The starting design is a 63-residue minibinder of three helices, set against a PLD phosphodiesterase domain-containing protein from Geobacteraceae.

Target sequence: MRTWVRGSVGLLLALCLTALPAHAHNPVTEPQLLENGSYGPVLIQKIQQAKRRILCVFFLFKITDSPRSLPRAVASELIAAQRRGVEVTVVLDATRQTQQDNRNATRILAQGGVRVVFAPAGTTTHAKAVAIDDRYVIIGSHNLTQSALTRNNELSLLVDSPQLAARMRRYLERLR

Starting design: DDERERRIDRIAREFHDRTFGDAADDNEEADEELVAGLSDDERELLRRRYSALIAAYAEAQQR

The predicted pose of the binder on its target:
């Protein structure tokens, strides 16, 4: 019922330390490693906080009929962001290997007003990345599948880098 | 109304716990039973509550 505030000592180094909170309004100063099941929650949080633009590229975005589908939760949040006025674009692989698995997400996102773009079908687009507000980039091994978001061993990185976000946007524009 | 919202909140917590908790499973039949009889509006509310719990879980994972 009640939590303890066991004031750790250490840390009443009160002197000029009050200037340190300047970092409190900078979301990420070091790259953050997103291991396994920690990726989905962080991605959803960043989508919910987005104010201007979301650009995604994914090899697999697989929505099933499960009411607990995490890819479905991601799609719902992308649609909610679009409805708030955030510019949302999702680039998907369009090769035969992924066509069936990406079909539900394509339909659901498009019905929700999200711009879905297919990469050229002649080459596999195996990237898994998200750029948010021209600032944050999440990139790594995680497909948007239930297994990748829960039980697989996966690694991705969250980086606060407007320069990297701009480079990713230019890259996606070349994929057409 | 309050009872309906509390039921939806319980389902959302169940989904979160069974996705991320110690007793995580992949029991689609049990999941379908929990949502049986919910209207489209109630399913939409459930999705929003589930997403809110997931985002809060991200905050708790910070070290």
């Amino acid at each position: 019922m009640r939590t303890w505030v066991r004031g750790s000592v250490g840390l009443l180094l009160a002197l000029c330390l009050t200037a340190l909170p300047a970092h409190a309004h900078n979301p990420v100063t070091e790259p953050q490693l997103l291991e396994n099941g920690s990726y989905g929650p962080v991605l959803i949080q960043k989508i919910q906080q987005a104010k201007r633009r979301i650009l995604c590229v994914f090899f697999l975005f697989k929505i099933t009929d499960s009411p607990r589908s995490l890819p479905r939760a991601v799609a719902s949040e992308l649609i909610a962001a679009q409805r708030r006025g955030v510019e949302v674009t999702v680039v998907l692989d369009a090769t035969r290997q992924t066509q069936q698995d990406n079909r539900n997400a394509t339909r659901i996102l498009a019905q929700g007003g999200v711009r879905v773009v297919f990469a050229p079908a002649g080459t596999t687009t195996h990237a898994k990345a998200v750029a948010i507000d021209d600032r944050y980039v999440i990139i790594g091994s995680h497909n948007l599948t239930q297994s990748a978001l829960t039980r697989n061993n996966e690694l991705s990185l969250l980086v606060d880098s407007p320069q990297l976000a701009a480079r990713m946007r230019r890259y996606l524009e070349r994929l057409r | 109304d309050d009872e309906r919202e509390r039921r939806i909140d319980r389902i959302a917590r169940e989904f979160h716990d069974r996705t991320f908790g110690d007793a995580a499973d992949d029991n689609e039949e049990a999941d379908e039973e929990l949502v049986a009889g919910l209207s489209d509006d109630e399913r939409e509310l459930l999705r929003r509550r589930y997403s809110a719990l997931i985002a809060a879980y991200a905050e708790a994972q910070q070290r």

The structures described here are predictions, and every effect on binding is inferred from those models, with nothing measured.

The binder meets two neighboring patches. Its F15, R18, T19, D25, D31, V35 and Y50 gather around a target loop carrying P67 and R68, with both aspartates forming salt bridges to R68. Its third helix lays I54, A55, Y57 and A58 along the target helix bearing P41, V42, I44 and Q45. Binder F20 spans target P41 and L70, and binder S51 hydrogen-bonds to target E77.

Each mutant is built on and compared with the template, the best design so far. Substitutions always refer to the binder.

The first mutant combines D25->A and V35->W, and is predicted to destabilize the complex greatly. Alanine cannot keep the loop's salt bridge to target R68, and tryptophan may be too bulky where valine rests on target P67. No reliable pose emerges, so both explanations are guesses.

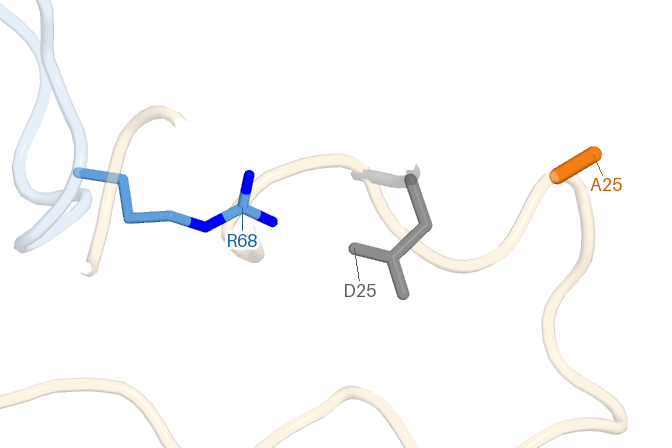
D25->A beside target R68, with the mutant overlaid on the earlier pose and, as in all close-ups, the old side chain gray, the new one orange and target residues blue. The close-ups each come from a single predicted structure, whose polar contacts are dashed; the text counts only contacts that most of the models share.

With F20->H and D25->E, the binder is far less likely to bind, by the model, and its placement becomes uncertain. Histidine is more polar than the phenylalanine that covers target P41 and L70. Glutamate keeps the charge that pairs with target R68, but its extra length may misplace it.

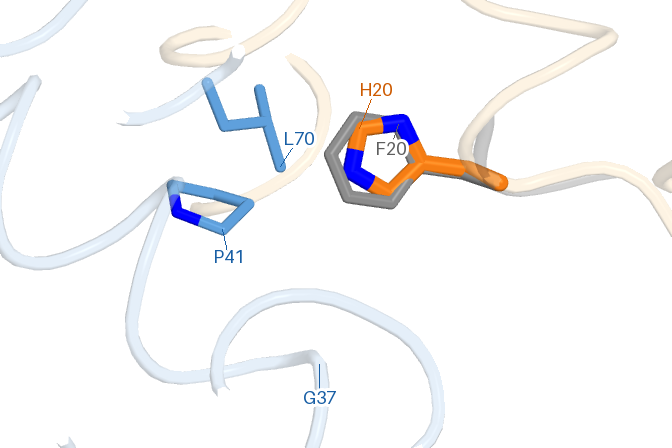
F20->H with target G37, P41 and L70.

For D26->S with A55->F, the predicted effect is negative. Loop residue D26 only grazes target R68, whereas A55 in the third helix sits against target Q45, where a ring may not fit. Without a dependable pose, the cause stays open.

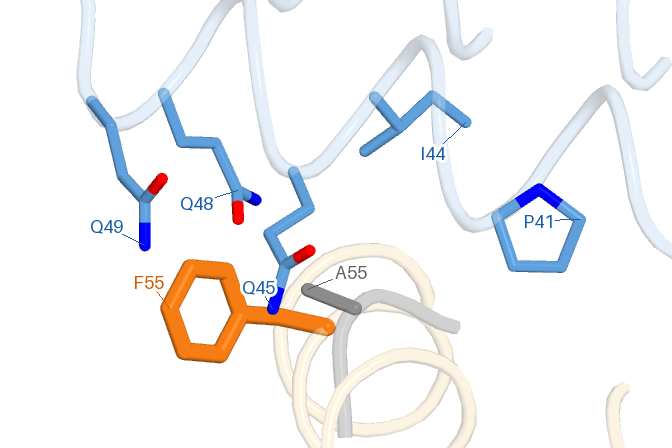
A55->F with target P41, I44, Q45, Q48 and Q49.

Pairing D26->W with A58->Y is predicted to be very harmful. The small A58 nestles among target P41, V42 and Q45, so tyrosine could push the helices apart. The loop gains a bulky ring too, and the model finds no convincing arrangement.

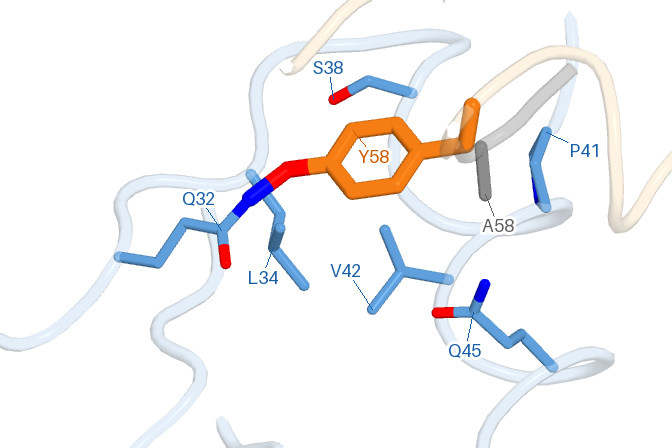
A58->Y with target Q32, L34, S38, P41, V42 and Q45.

F15->K, alone, is predicted to destabilize the complex severely. The first-helix phenylalanine lies against target P67 and R68. No trustworthy pose results, but lysine would replace that flat, nonpolar surface with a positive charge next to an arginine.

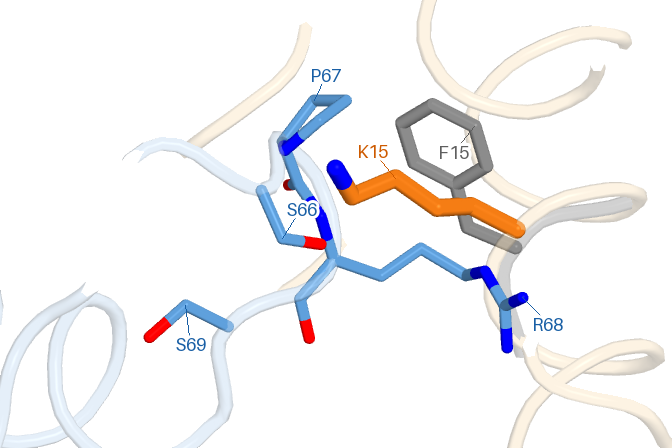
F15->K, overlaid on the earlier pose, with target S66, P67, R68 and S69.

D31->L together with A58->Y is predicted to be harmful, and the pose is unresolved. Leucine gives up the second helix's salt bridge to target R68. Tyrosine at 58 has now appeared in two unfavorable mutants, which suggests crowding, though it has not been tested alone.

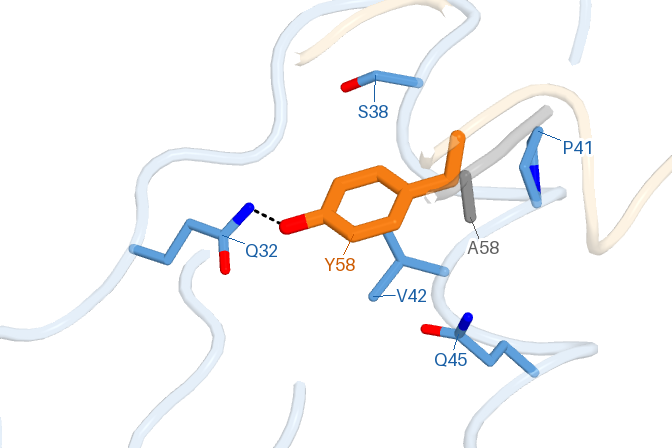
A58->Y with target Q32, S38, P41, V42 and Q45.

The next mutant carries R47->L and Y57->F, and is predicted to stabilize the complex greatly. In the third helix, R47 holds a positive charge near target R72. Leucine removes that likely repulsion and settles against target R72, A73 and S76. F57 keeps the tyrosine's contact with target P41, and binder Q61 now reaches target S38. The contacts point toward position 47, but the substitutions are not separated, and both enter the template.

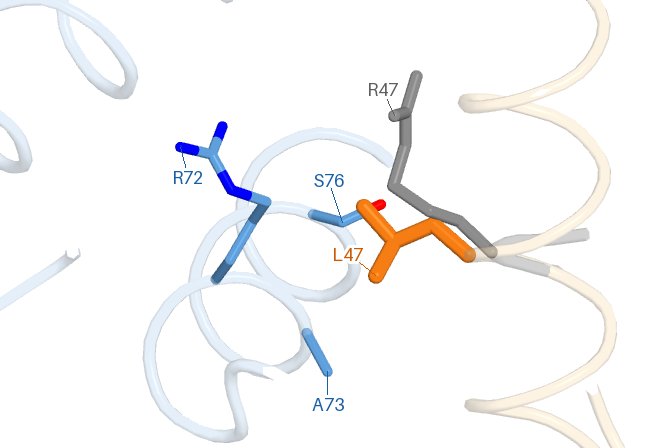
R47->L with target R72, A73 and S76.

Combining F15->T with I54->M has a strongly negative predicted effect. Methionine keeps the isoleucine's contacts with target P41 and I44 and adds L70. Threonine, however, touches target R68 without covering P67. Binder T19 loses its hold on target R68 and L70, and binder E32 leaves P67, as if the ring had been supporting its neighbors.

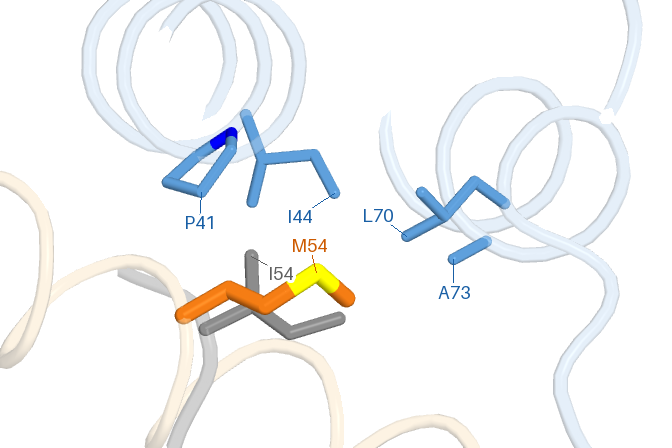
I54->M with target P41, I44, L70 and A73.

Y50->H makes binding much less likely, by the model. The third-helix tyrosine lies on target R68 and L70 and hydrogen-bonds to the R68 backbone. Histidine only brushes those residues, and binder Q61 slips off target S38. A smaller, more polar ring apparently cannot fill this space.

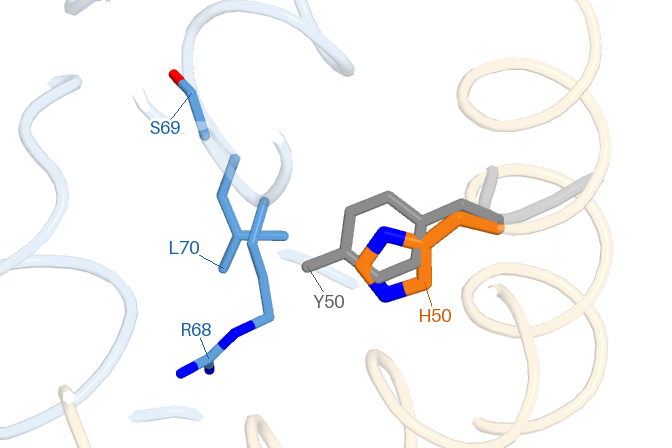
Y50->H with target R68, S69 and L70.

L47->V with S51->T is predicted to destabilize the complex sharply. Threonine retains the hydrogen bond to target E77 and adds contact with A73, but the shorter valine scarcely reaches target R72, A73 and S76. Lost reach is a plausible cause, and both new residues also branch near the backbone, which suits helices poorly.

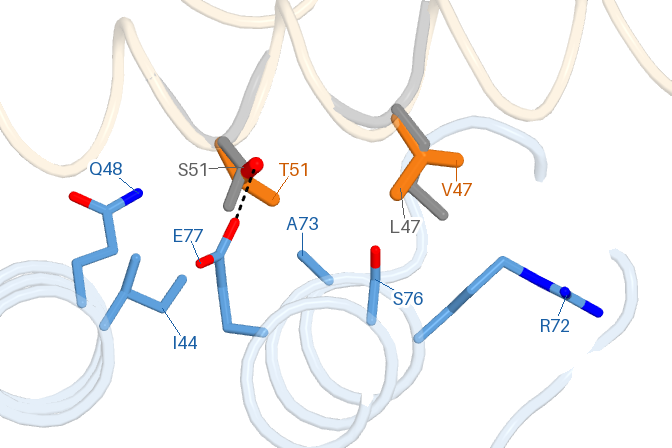
S51->T and L47->V with target I44, Q48, R72, A73, S76 and E77.

For R18->L, in the first helix, the predicted effect is negative. Leucine removes a positive charge near target R68, yet it hardly touches that residue, and the hydrogen bond from the binder's backbone disappears. Relieving a like-charge pair may not pay when a useful contact goes with it.

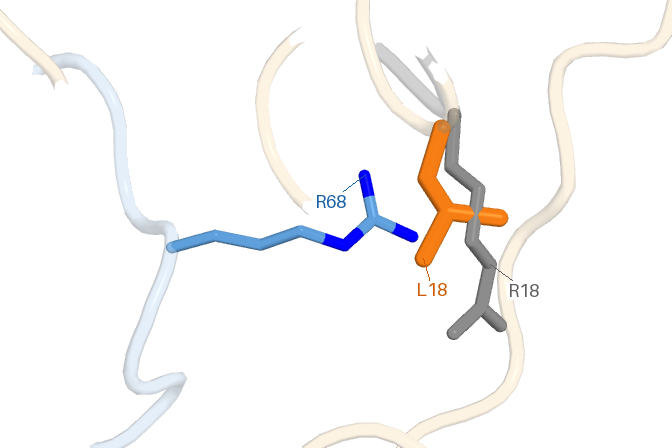
R18->L beside target R68.

H16->F is predicted to be helpful. Neither residue makes lasting contact with the target, so the interface does not explain the gain. Phenylalanine might steady the binder's own fold around its first helix. The template takes on F16.

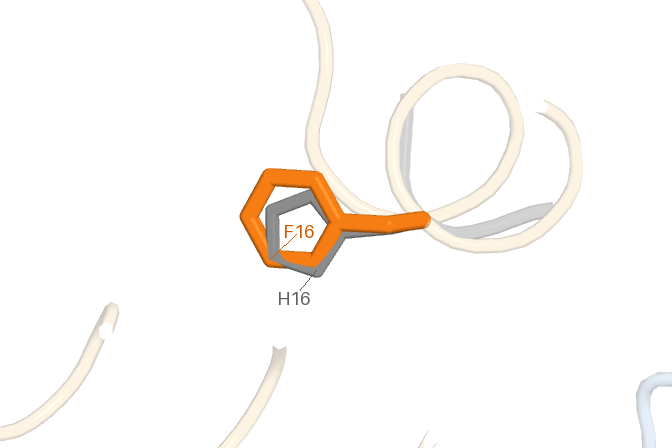
H16->F, with no target residue near enough to be drawn.

A mutant with F15->N and A55->Q is far less likely to bind, by the model. Asparagine, like threonine before it, keeps contact with target R68 but not P67, and binder E32 again loses P67. Glutamine meets target Q48 instead of Q45, while binder S51 and A58 lose packing against target E77 and V42, respectively. Both patches loosen, so either substitution could be responsible.

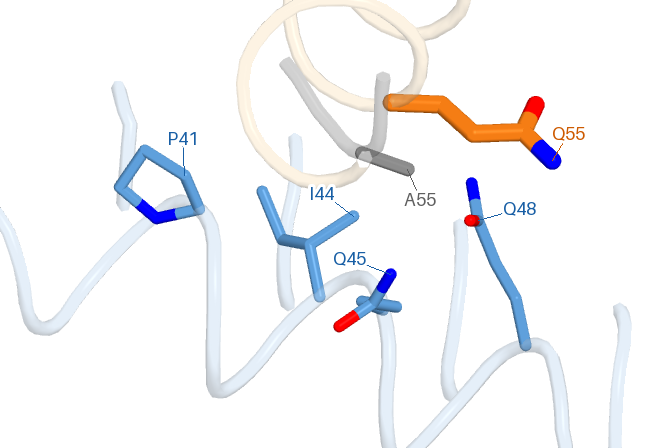
A55->Q with target P41, I44, Q45 and Q48.

Q62->H, at the end of the third helix, is predicted to be harmless but no real help. A hydrogen bond to target Q45 gives way to bonding and packing with target Q32, and binder D26 loses a salt bridge to target R151. The changes may roughly cancel, and the template keeps Q62.

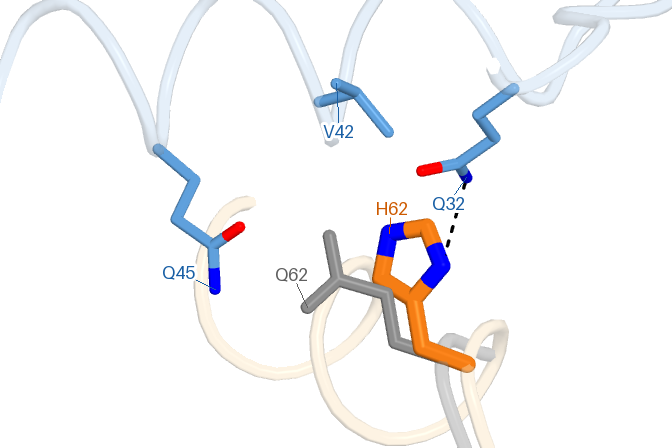
Q62->H with target Q32, V42 and Q45.

Together, R43->K and I54->K are predicted to be very harmful, leaving the binder with no settled position. The first is a conservative change at a residue that only skims target P67. The second puts a charge where isoleucine meets the nonpolar target P41 and I44, making it the likelier cause.

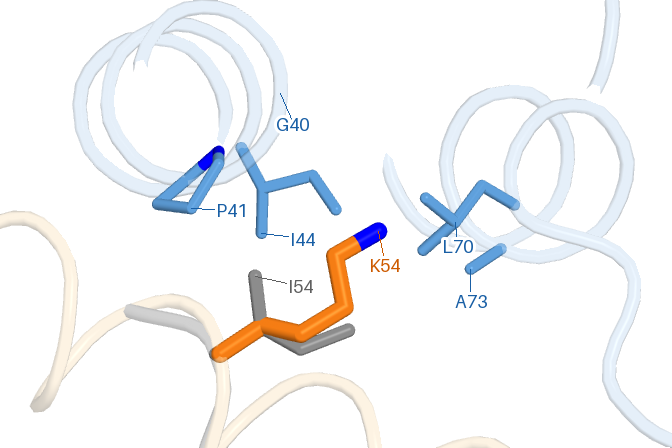
I54->K, overlaid on the earlier pose, with target G40, P41, I44, L70 and A73.

E32->T with R43->W is predicted to destabilize the complex greatly, and the binder docks differently. T32, in the second helix, leaves target P67 and just grazes Q100. W43 lies against target R96 and Q99 and hydrogen-bonds to the A94 backbone. These contacts belong to another pose and do not appear to make up for leaving the original one.

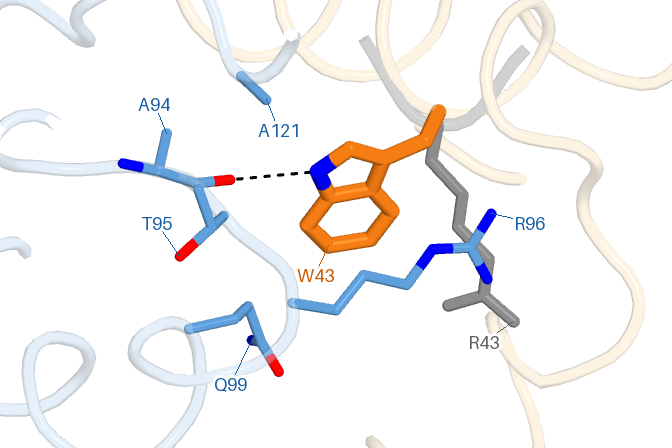
R43->W, with the old binder overlaid on the new pose, near target A94, T95, R96, Q99 and A121.

Y50->W with A55->G is predicted to stabilize the complex. Tryptophan gives up the hydrogen bond to the target R68 backbone but spreads across R68, S69, L70 and A73. Glycine makes only slight contact with the target helix, while the backbone of binder S51 gains a hydrogen bond to target Q48. A broader ring and a smaller neighbor may let the third helix seat better, though neither is tested alone. Both join the template.

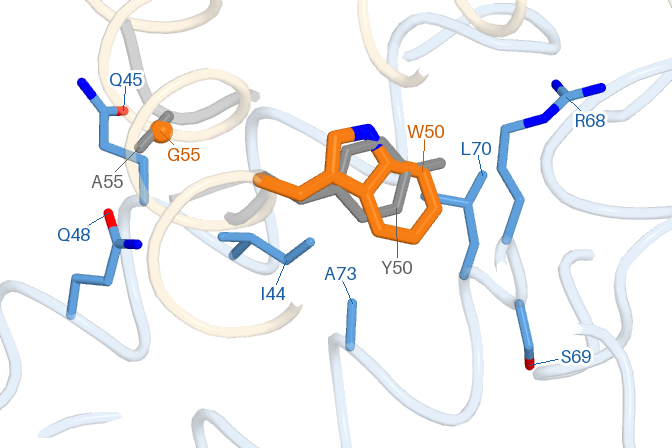
Y50->W and A55->G with target I44, Q45, Q48, R68, S69, L70 and A73.

The predicted effect of T19->V is strongly negative. Valine has nearly the shape of this first-helix threonine but lacks its hydroxyl. It still touches target R68, yet the hydrogen bond to R68 and the contact with target L70 are gone, suggesting that the hydroxyl positions this part of the binder.

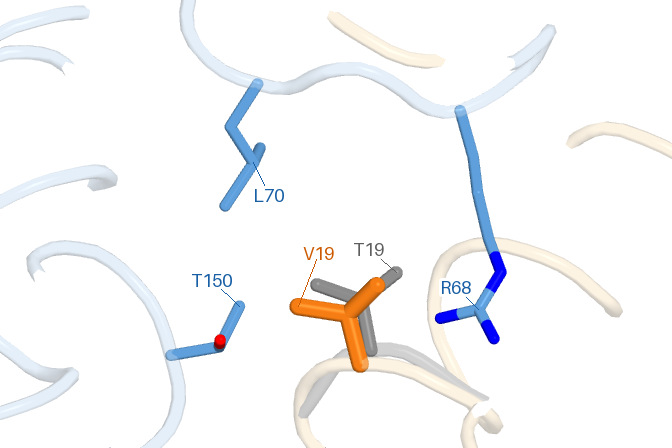
T19->V, with the old binder overlaid on the new pose, near target R68, L70 and T150.

With R18->Y and F20->L, binding is much less likely, by the model. Tyrosine rests on target R68 without the earlier backbone hydrogen bond, and leucine no longer holds target P41 or L70. The disturbance spreads: binder T19 and D25 lose their hydrogen bond and salt bridge to R68, and binder L47 loses target S76. How much each substitution contributes is unclear.

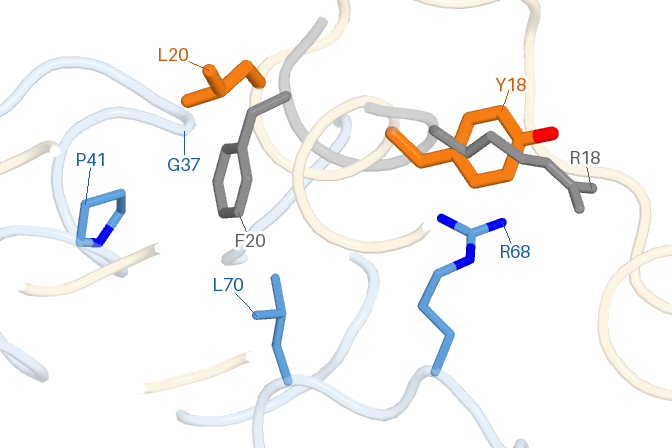
F20->L and R18->Y with target G37, P41, R68 and L70.

The best design is the template carrying H16->F, R47->L, Y50->W, A55->G and Y57->F. Its interface is modelled with confidence, and it is predicted to be far more likely to bind than the starting design.

Final design: DDERERRIDRIAREFFDRTFGDAADDNEEADEELVAGLSDDERELLLRRWSALIGAFAEAQQR

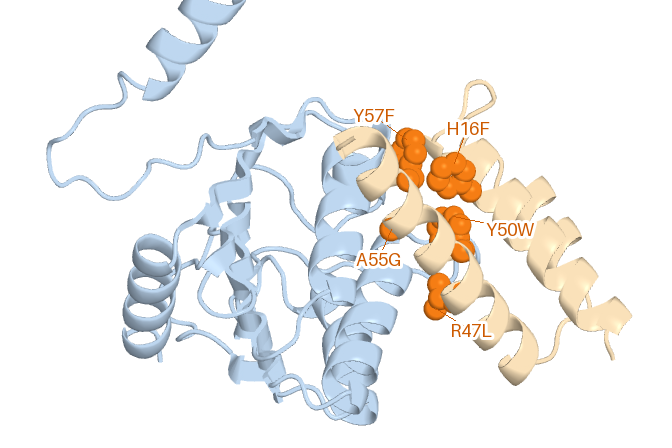
The whole final complex, with the target pale blue, the binder pale orange and side chains that differ from the start as orange spheres.

For this target, the predictions favor a binder that surrounds R68 with both rings and polar partners. On the binder, that means phenylalanine at 15 covering target P67 as well, a large aromatic at 50, the threonine hydroxyl at 19 and arginine kept at 18. The aspartates at 25 and 31 supply the salt bridges, though they were only changed alongside other residues.

Along the target's helices, the predictions favor nonpolar side chains of matched size: leucine at binder 47 beside target R72, phenylalanines at 20 and 57 on target P41, and isoleucine at 54 on target P41 and I44. Small residues at 55 and 58 appear to suit the close approach to target Q45, and serine at 51 provides a partner for target E77. Phenylalanine at 16 is also favored, without a steady target contact. They argue against smaller or more polar replacements for the rings at 15, 20 and 50 and, more tentatively, against positive charge at 47 or 54 and bulk at 55 or 58.